# Tuning a nanobody against GADD45 alpha

The target is growth arrest and DNA damage-inducible protein GADD45 alpha, from scallops (Pectinidae): MTLPDNVECAPEQSTRRPTDIGIALREVLVKSLASNRLTSGVFSCVTLLNTQPEDVSVCVLPDVGPQMDVSINIQHKLLEAYCWENDIPVLRVDSGDKLSAILKSTATNNNASELSDTSCVLVQNPVSSSKEDVLVNKFYNDVMASDIYPRPIIQLPV

The starting binder is a nanobody of 124 residues: QVQLVESGGGLVQTGDSLRLSCAASGRTSDILVMGWFRQAPGKERELVAAIFVRSGTTYYADFAKGRFTISRDNAKNMLYLRMSSLKPEDTAVYYCAAVVFDDDPGHRDLFSYWGQGTQVTVSS

Predicted structure:
């Protein structure tokens, strides 16, 4: 007995370039800000985590490198510890300047002043998931399943 | 608005244990996070441990992991730091600090309320 030699190939491995996931993350950030589901700034982020942590879907932290600002490093360590304990995804992005530019270019008069501190950002659960929300969640899950260290830094588009 | 008073410091020997206490008073319902910092002579103040009031989530600096335990008694508005296996390098002034909710966007530092500090000295 012979079987056909054209058995379905294993699914091709989908490799995502940092810029592809960066485009998806930008769209998540833009949509979240437009629908008032984005919180920026360390004080506001800590407040949200203390009052409605179940509403948070992802934490976005810009990579600060070997930073001399001890205060920002402490803030990031506290947020990461909280998010880890409460199963909130943490995503690192390559540039605080890029993050700030994305958010400020989308801001309205209603929320422009709240974007003065973009050293940490929380995104709350959407009413319904977009394609970009799904892509970001899949990226995070793939990273966590991989056990690759250090964790990847997402390259935001300019 | 929030006042923090530390106690429990003192002179101890290497290997000893010590428990620091911090009493919080005033608008304590607005406290979001409490923490312990320390500052040794000639060094910058550093975070030792922190606790998120609602969730109980804790953070420990690397030097504190396995030796120090932060805890809080909600009913008494007390924060504790149990320090064990103390070493001479743990010698410092220990400060209680709090993150307090404030709906005015003028905040620049996360920890905005501080105690006066309590001295811990560990001799060999």
């Amino acid at each position: 007995m012979t079987l056909p030699d054209n058995v379905e190939c294993a699914p091709e491995q989908s490799t995502r370039r940092p810029t592809d996931i960066g485009i998806a993350l930008r769209e998540v950030l833009v949509k979240s800000l437009a629908s008032n589901r984005l919180t920026s700034g360390v004080f506001s982020c800590v407040t949200l985590l203390n009052t409605q942590p179940e509403d948070v879907s992802v934490c976005v932290l810009p990579d600060v490198g070997p930073q001399m600002d001890v205060s920002i490093n402490i803030q990031h360590k506290l947020l990461e510890a909280y998010c880890w304990e409460n199963d909130i995804p943490v995503l690192r992005v390559d540039s605080g300047d890029k993050l700030s530019a994305i958010l400020k270019s989308t801001a309205t008069n209603n929320n422009a002043s709240e974007l003065s501190d973009t050293s940490c950002v929380l995104v709350q659960n959407p009413v319904s998931s977009s394609k970009e929300d799904v892509l970001v969640n899949k990226f995070y899950n793939d990273v966590m399943a991989s056990d690759i260290y250090p964790r990847p830094i997402i390259q935001l588009p300019v | 608005q929030v006042q923090l008073v530390e106690s429990g410091g003192g002179l101890v020997q290497t290997g000893d244990s010590l428990r620091l206490s911090c009493a919080a008073s005033g608008r304590t319902s607005d406290i979001l996070v409490m923490g312990w910092f320390r500052q040794a002579p000639g060094k910058e103040r550093e975070l030792v441990a922190a606790i998120f009031v609602r969730s109980g989530t804790t953070y420990y600096a690397d030097f504190a992991k396995g030796r120090f335990t932060i805890s809080r008694d909600n009913a008494k508005n007390m924060l504790y730091l149990r320090m064990s296996s103390l070493k001479p390098e743990d010698t410092a002034v220990y400060y209680c600090a709090a993150v307090v909710f404030d709906d005015d966007p003028g905040h620049r530092d996360l920890f905005s309320y501080w105690g006066q500090g309590t001295q811990v000295t560990v001799s060999s």

The site is a helical surface with two stretches of the target, V42 to T51 and V70 to N86. The binder's CDR1 and CDR3 mainly meet the first, while CDR2 and framework residue L47 mainly meet the second. Numbering runs sequentially along each chain, without an antibody scheme.

Every structure and outcome here is computed, with nothing measured. Each variant makes substitutions in the baseline, the best binder so far, and is compared with it.

## 1. What does S55→A + F101→Y + D102→Q + L110→Y do?

The predicted effect is negative, so the starting design remains the baseline. In CDR3, the larger Y110 keeps target V42 and V46 and reaches Q75 and L78, but gives up F43. Y101 only grazes target T47, where phenylalanine packed, and Q102 loses a faint touch on F43. In CDR2, A55 still meets target Y82. Looser packing around F43 and T47 may be the cost, though no substitution is isolated.

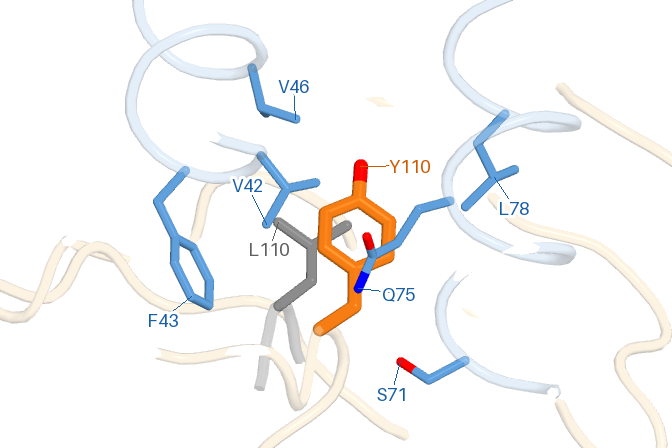
L110→Y, with the old side chain gray, the new one orange, and target residues including V42, F43, V46 and L78 blue. Throughout, dashed lines are the polar contacts of just the one model drawn; the text counts only contacts that most of the models share.

## 2. How does the binder respond to L32→S + R54→S?

The predicted effect is strongly negative, and the variant is dropped. Binder L32, in CDR1, packs against target V46, T47 and N50, while R54, in CDR2, hydrogen-bonds to the backbone of N50 and T51. With serine at both positions, no reliable pose emerges. These short side chains probably cannot reach as far, but either loss could be responsible.

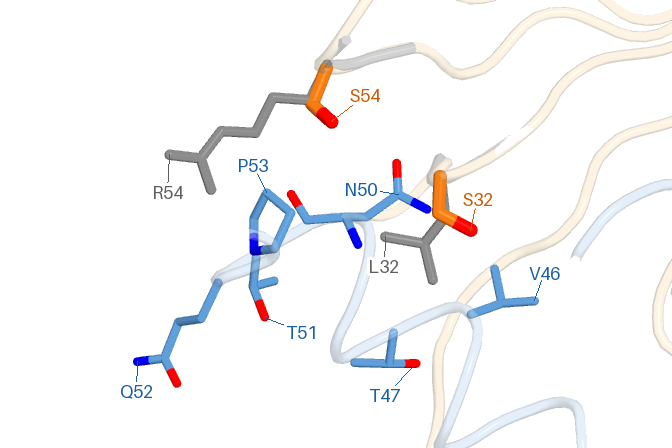
L32→S + R54→S, overlaid on the earlier pose near target V46, T47, N50 and T51.

## 3. What happens with T57→F?

The predicted effect is neutral, and the baseline keeps threonine. This CDR2 position lies against target Y82 and E85. Phenylalanine retains both and adds A81, so there seems to be room for a ring but little reward for it.

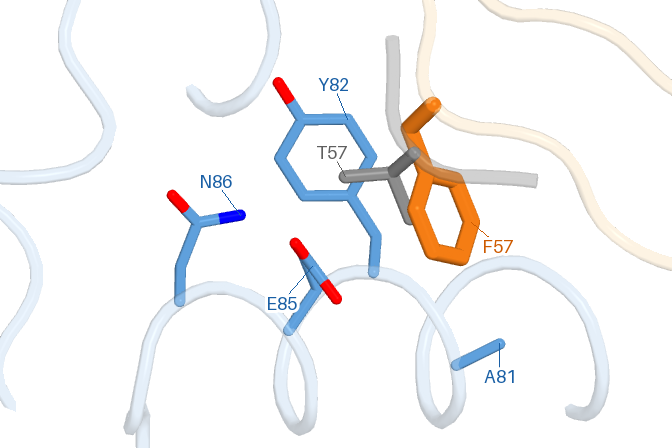
T57→F beside target A81, Y82 and E85.

## 4. What follows from F111→Y?

This substitution has a large negative predicted effect and is discarded. In CDR3, F111 rests on target L78, whereas tyrosine finds no stable contact. The pose shifts, and despite some new packing elsewhere, binder L32 loses V46, L47 loses L78 and T57 loses Y82. Tyrosine adds only a hydroxyl, which suggests a spot too tight or too nonpolar to accept it.

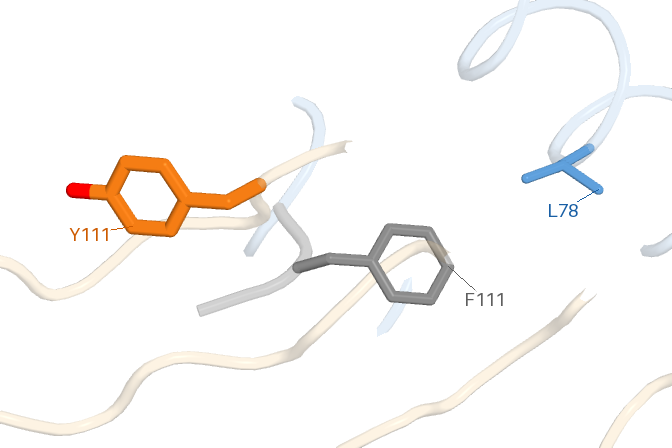
F111→Y beside target L78.

## 5. Where does L32→P + F52→M lead?

The predicted effect is sharply negative, leaving the baseline unchanged. Binder F52, in CDR2, lies on target L78 and Y82, and L32 covers V46, T47 and N50. The variant cannot be placed with confidence. Proline may distort CDR1, and flexible methionine lacks the ring's flat face, but their effects cannot be separated.

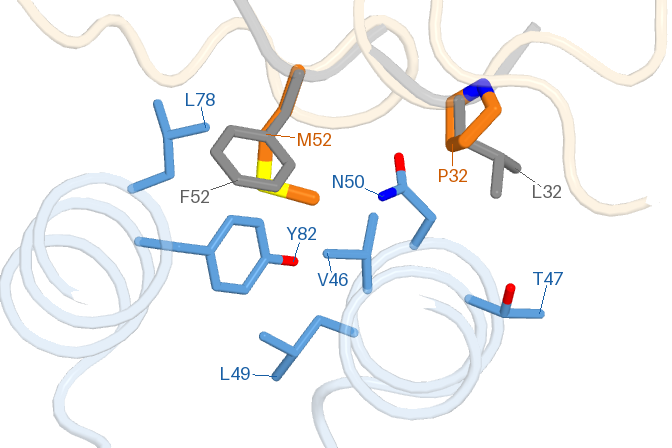
L32→P + F52→M, overlaid on the earlier pose near target V46, N50, L78 and Y82.

## 6. What does F101→K + D102→E bring?

The predicted effect is positive, and this variant becomes the baseline. In CDR3, F101 packed on target T47 and D102 brushed F43, yet neither replacement holds a steady contact. Lysine and glutamate are both comfortable in solvent, but the contacts do not explain the gain.

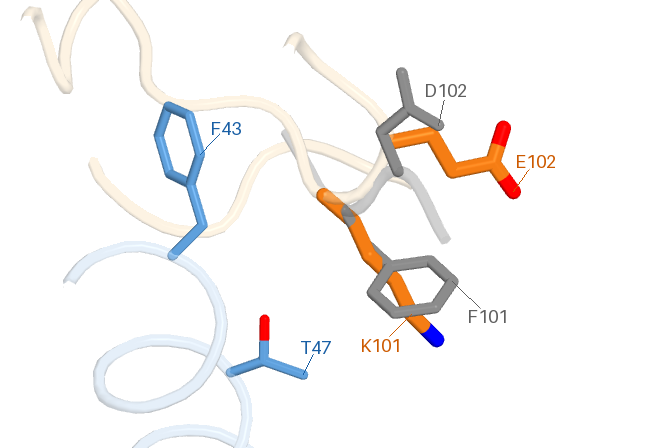
F101→K + D102→E near target F43 and T47.

## 7. How does Y59→E fare?

Its predicted effect is strongly negative, so tyrosine stays. The ring of Y59, in CDR2, spans target K77, L78 and A81. Glutamate forms a salt bridge with K77 and touches I74, but in a different pose that leaves it off L78 and A81. The charge pair apparently cannot replace the ring's nonpolar packing.

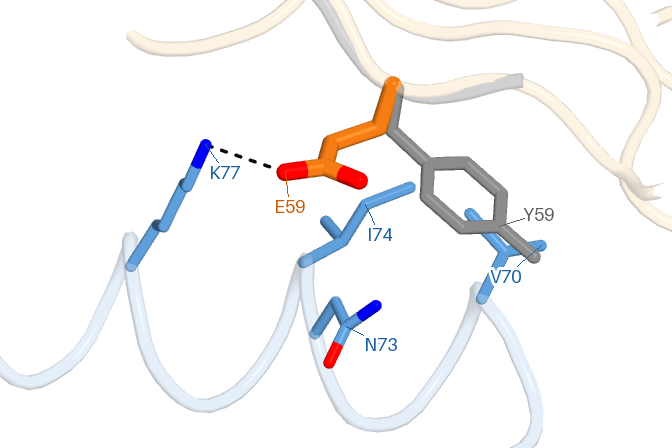
Y59→E near target I74 and K77, with the old binder overlaid on the new pose.

## 8. What comes of F52→I?

A large negative effect is predicted, and the baseline keeps F52. The phenylalanine packs against target L78 and Y82, while the isoleucine variant has no dependable pose. Both side chains are hydrophobic, so this position probably also needs the size and flatness of an aromatic ring.

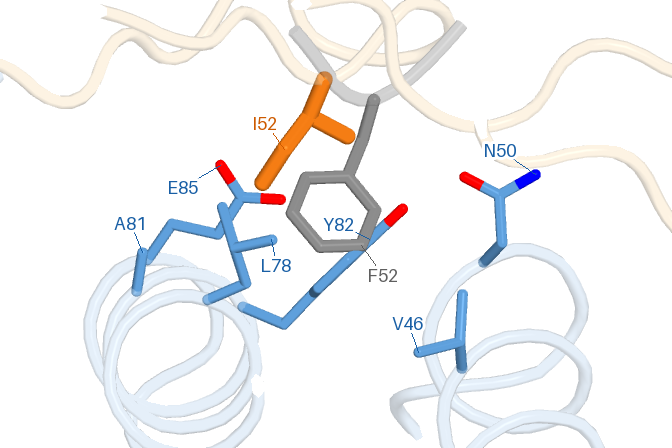
F52→I among target residues including V46, L78 and Y82.

## 9. What about R54→Q + T58→I + Y59→Q + D104→W?

The predicted effect is negative, and none of these is kept. The binder adopts another pose, in which W104 of CDR3 lies on target V46, L78 and L79, where aspartate had only skimmed F43. In CDR2, Q54 loses the backbone hydrogen bonds to target N50 and T51, and I58 loses a faint contact with A81. Q59 leaves L78 and A81 and merely grazes V70, N73 and K77. The new tryptophan packing seems insufficient to offset these losses.

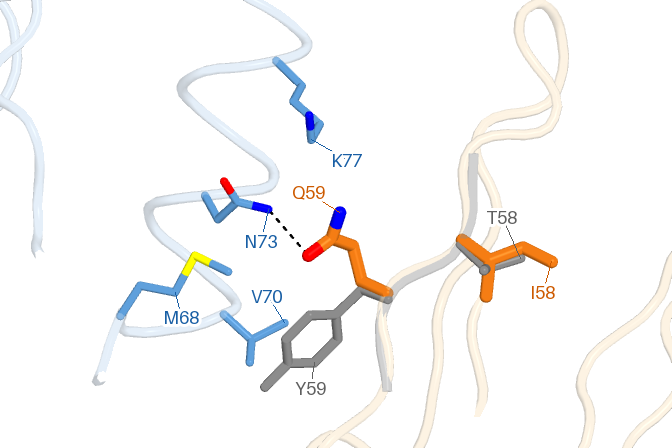
T58→I + Y59→Q near target V70, N73 and K77, with the old binder overlaid on the new pose.

## 10. What does F52→W change?

Here the predicted effect is positive, and W52 joins the baseline. Phenylalanine packed on target L78 and Y82. Tryptophan keeps Y82, reaches V46 and L49, and hydrogen-bonds to the backbone of L78. Its larger ring, with an NH donor, plausibly ties the two helical stretches together. That appears to outweigh the packing lost between binder R54 and target T51, and between binder S55 and target Y82.

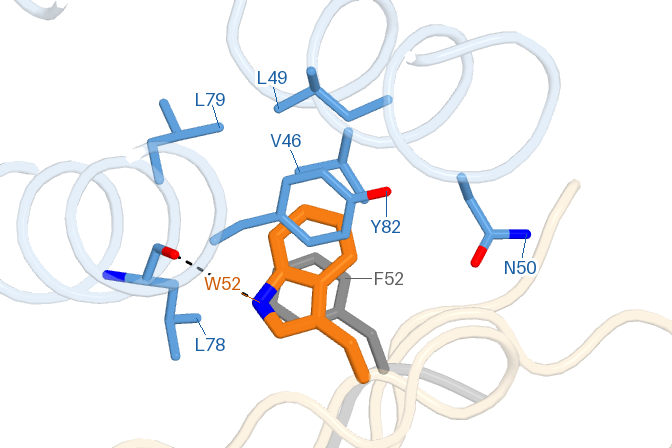
F52→W among target V46, L49, L78 and Y82.

## 11. How does R54→G + L110→R turn out?

The predicted effect is heavily negative, and the variant is set aside. In the baseline, R54 hydrogen-bonds to the backbone of target N50, and L110 sits against V42, F43, V46 and Q75. No trustworthy pose remains. Glycine removes a side chain and arginine brings charge to a mostly nonpolar patch, so either could contribute.

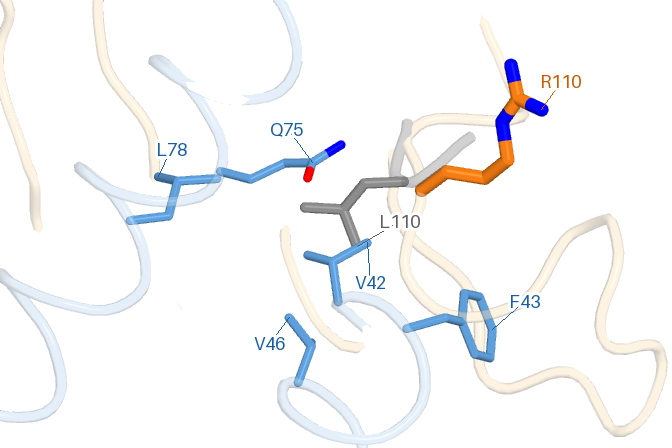
L110→R, overlaid on the earlier pose near target V42, F43, V46 and Q75.

## 12. What is the result of Y59→R?

The baseline stands, because the predicted effect is strongly negative. Arginine keeps tyrosine's contacts with target K77 and A81, but loses L78 and puts a positive charge near that of K77. Repulsion may matter, although glutamate also fares badly here. The shared problem is more likely the missing ring over L78.

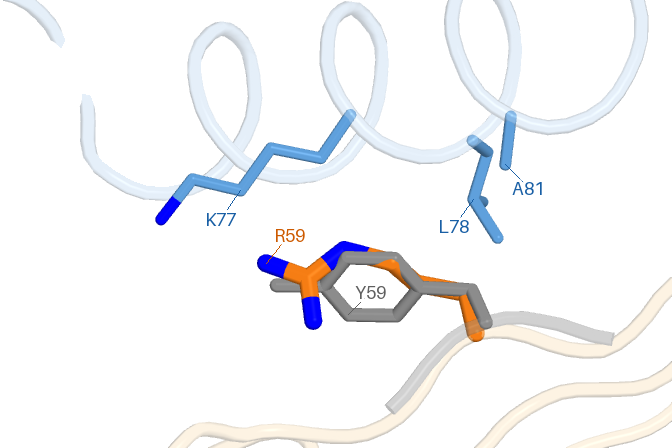
Y59→R beside target K77, L78 and A81.

## 13. What happens under L32→H + S55→T + T57→A + L110→D?

Together these have a large negative predicted effect, and none is carried forward. The pose becomes uncertain, so only the old contacts offer clues. Binder L32 packs on target V46 and N50, S55 brushes Y82, and T57 meets Y82 and hydrogen-bonds to E85, which an alanine side chain cannot do. Aspartate also seems ill suited to the nonpolar patch under L110, though blame cannot be assigned.

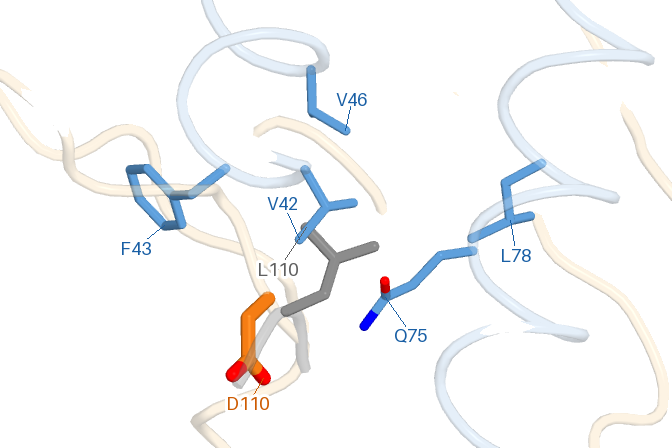
L110→D, overlaid on the earlier pose near target V42, F43, V46 and Q75.

## 14. What does V33→F + R54→Y + V99→F + F111→R produce?

The predicted effect is steeply negative, so the baseline holds. Binder V33 (CDR1) and V99 (CDR3) only skimmed the target around V46. In a shifted pose, F33 meets target I74, Q75 and L78, and F99 meets S71 and I74. Meanwhile, R111 loses L78, and the backbone hydrogen bonds from positions 52 and 54 disappear. The added bulk may push the binder away from its established contacts.

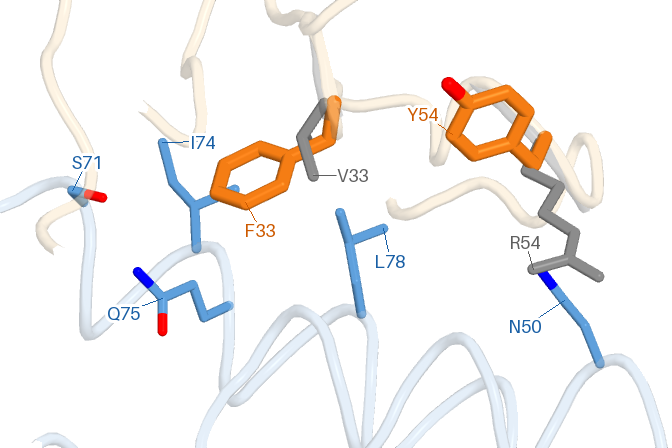
V33→F + R54→Y near target N50, I74, Q75 and L78, with the old binder overlaid on the new pose.

## 15. How does L32→I + V33→I + Y59→F + K101→L compare?

The predicted effect is positive, making this variant the baseline. In CDR1, I32 keeps target V46 and N50, while I33 turns a light touch on V46 into packing. F59 preserves the ring over target K77, L78 and A81, and binder T57 gains A81. L101 packs on target T47, where lysine only brushed F43. Modest nonpolar changes seem to tighten the fit, though none can claim the credit alone.

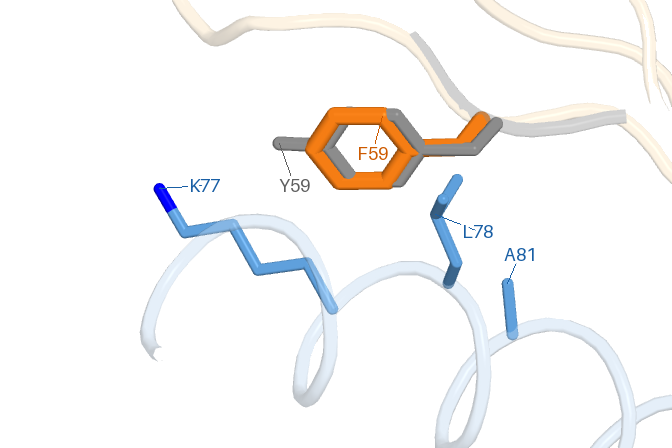
Y59→F against target K77, L78 and A81.

## The resulting design

The best design carries L32→I + V33→I + F52→W + Y59→F + F101→L + D102→E. It has a confident modelled interface and a large positive predicted effect relative to the start.

Its sequence is: QVQLVESGGGLVQTGDSLRLSCAASGRTSDIIIMGWFRQAPGKERELVAAIWVRSGTTFYADFAKGRFTISRDNAKNMLYLRMSSLKPEDTAVYYCAAVVLEDDPGHRDLFSYWGQGTQVTVSS

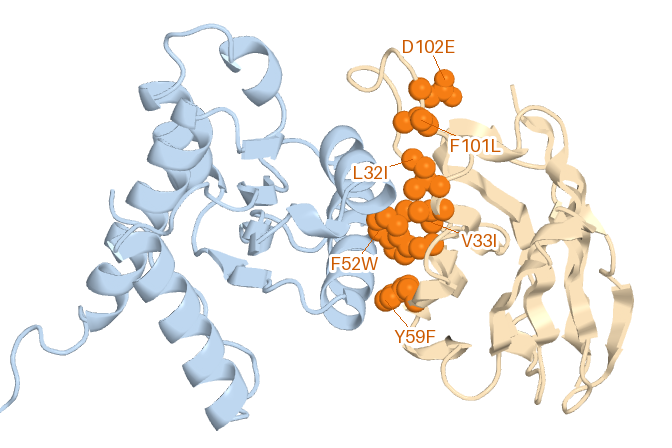
The final complex, with the target pale blue, the binder pale orange, and side chains that differ from the start as orange spheres.

## What this target wants

The predictions favor aromatic rings around target L78, and single substitutions give the clearest evidence. Binder position 52 does best with tryptophan, which spans V46, L49 and Y82 and adds a backbone hydrogen bond. Position 59 suits tyrosine or phenylalanine, and position 111 prefers phenylalanine to tyrosine. Position 57 accepts either threonine or phenylalanine.

Less directly, the grouped substitutions favor aliphatic binder side chains at 32, 33 and 110 around target V46, and keeping R54 for the backbone of target N50. Position 101 appears more tolerant, since improved variants carry both lysine and leucine there.

The predictions disfavor isoleucine at 52, a hydroxyl on the ring at 111, and either charge at 59, even one that pairs with target K77. Charge at 110 is also suspect, as is extra bulk that gains contacts while shifting the pose.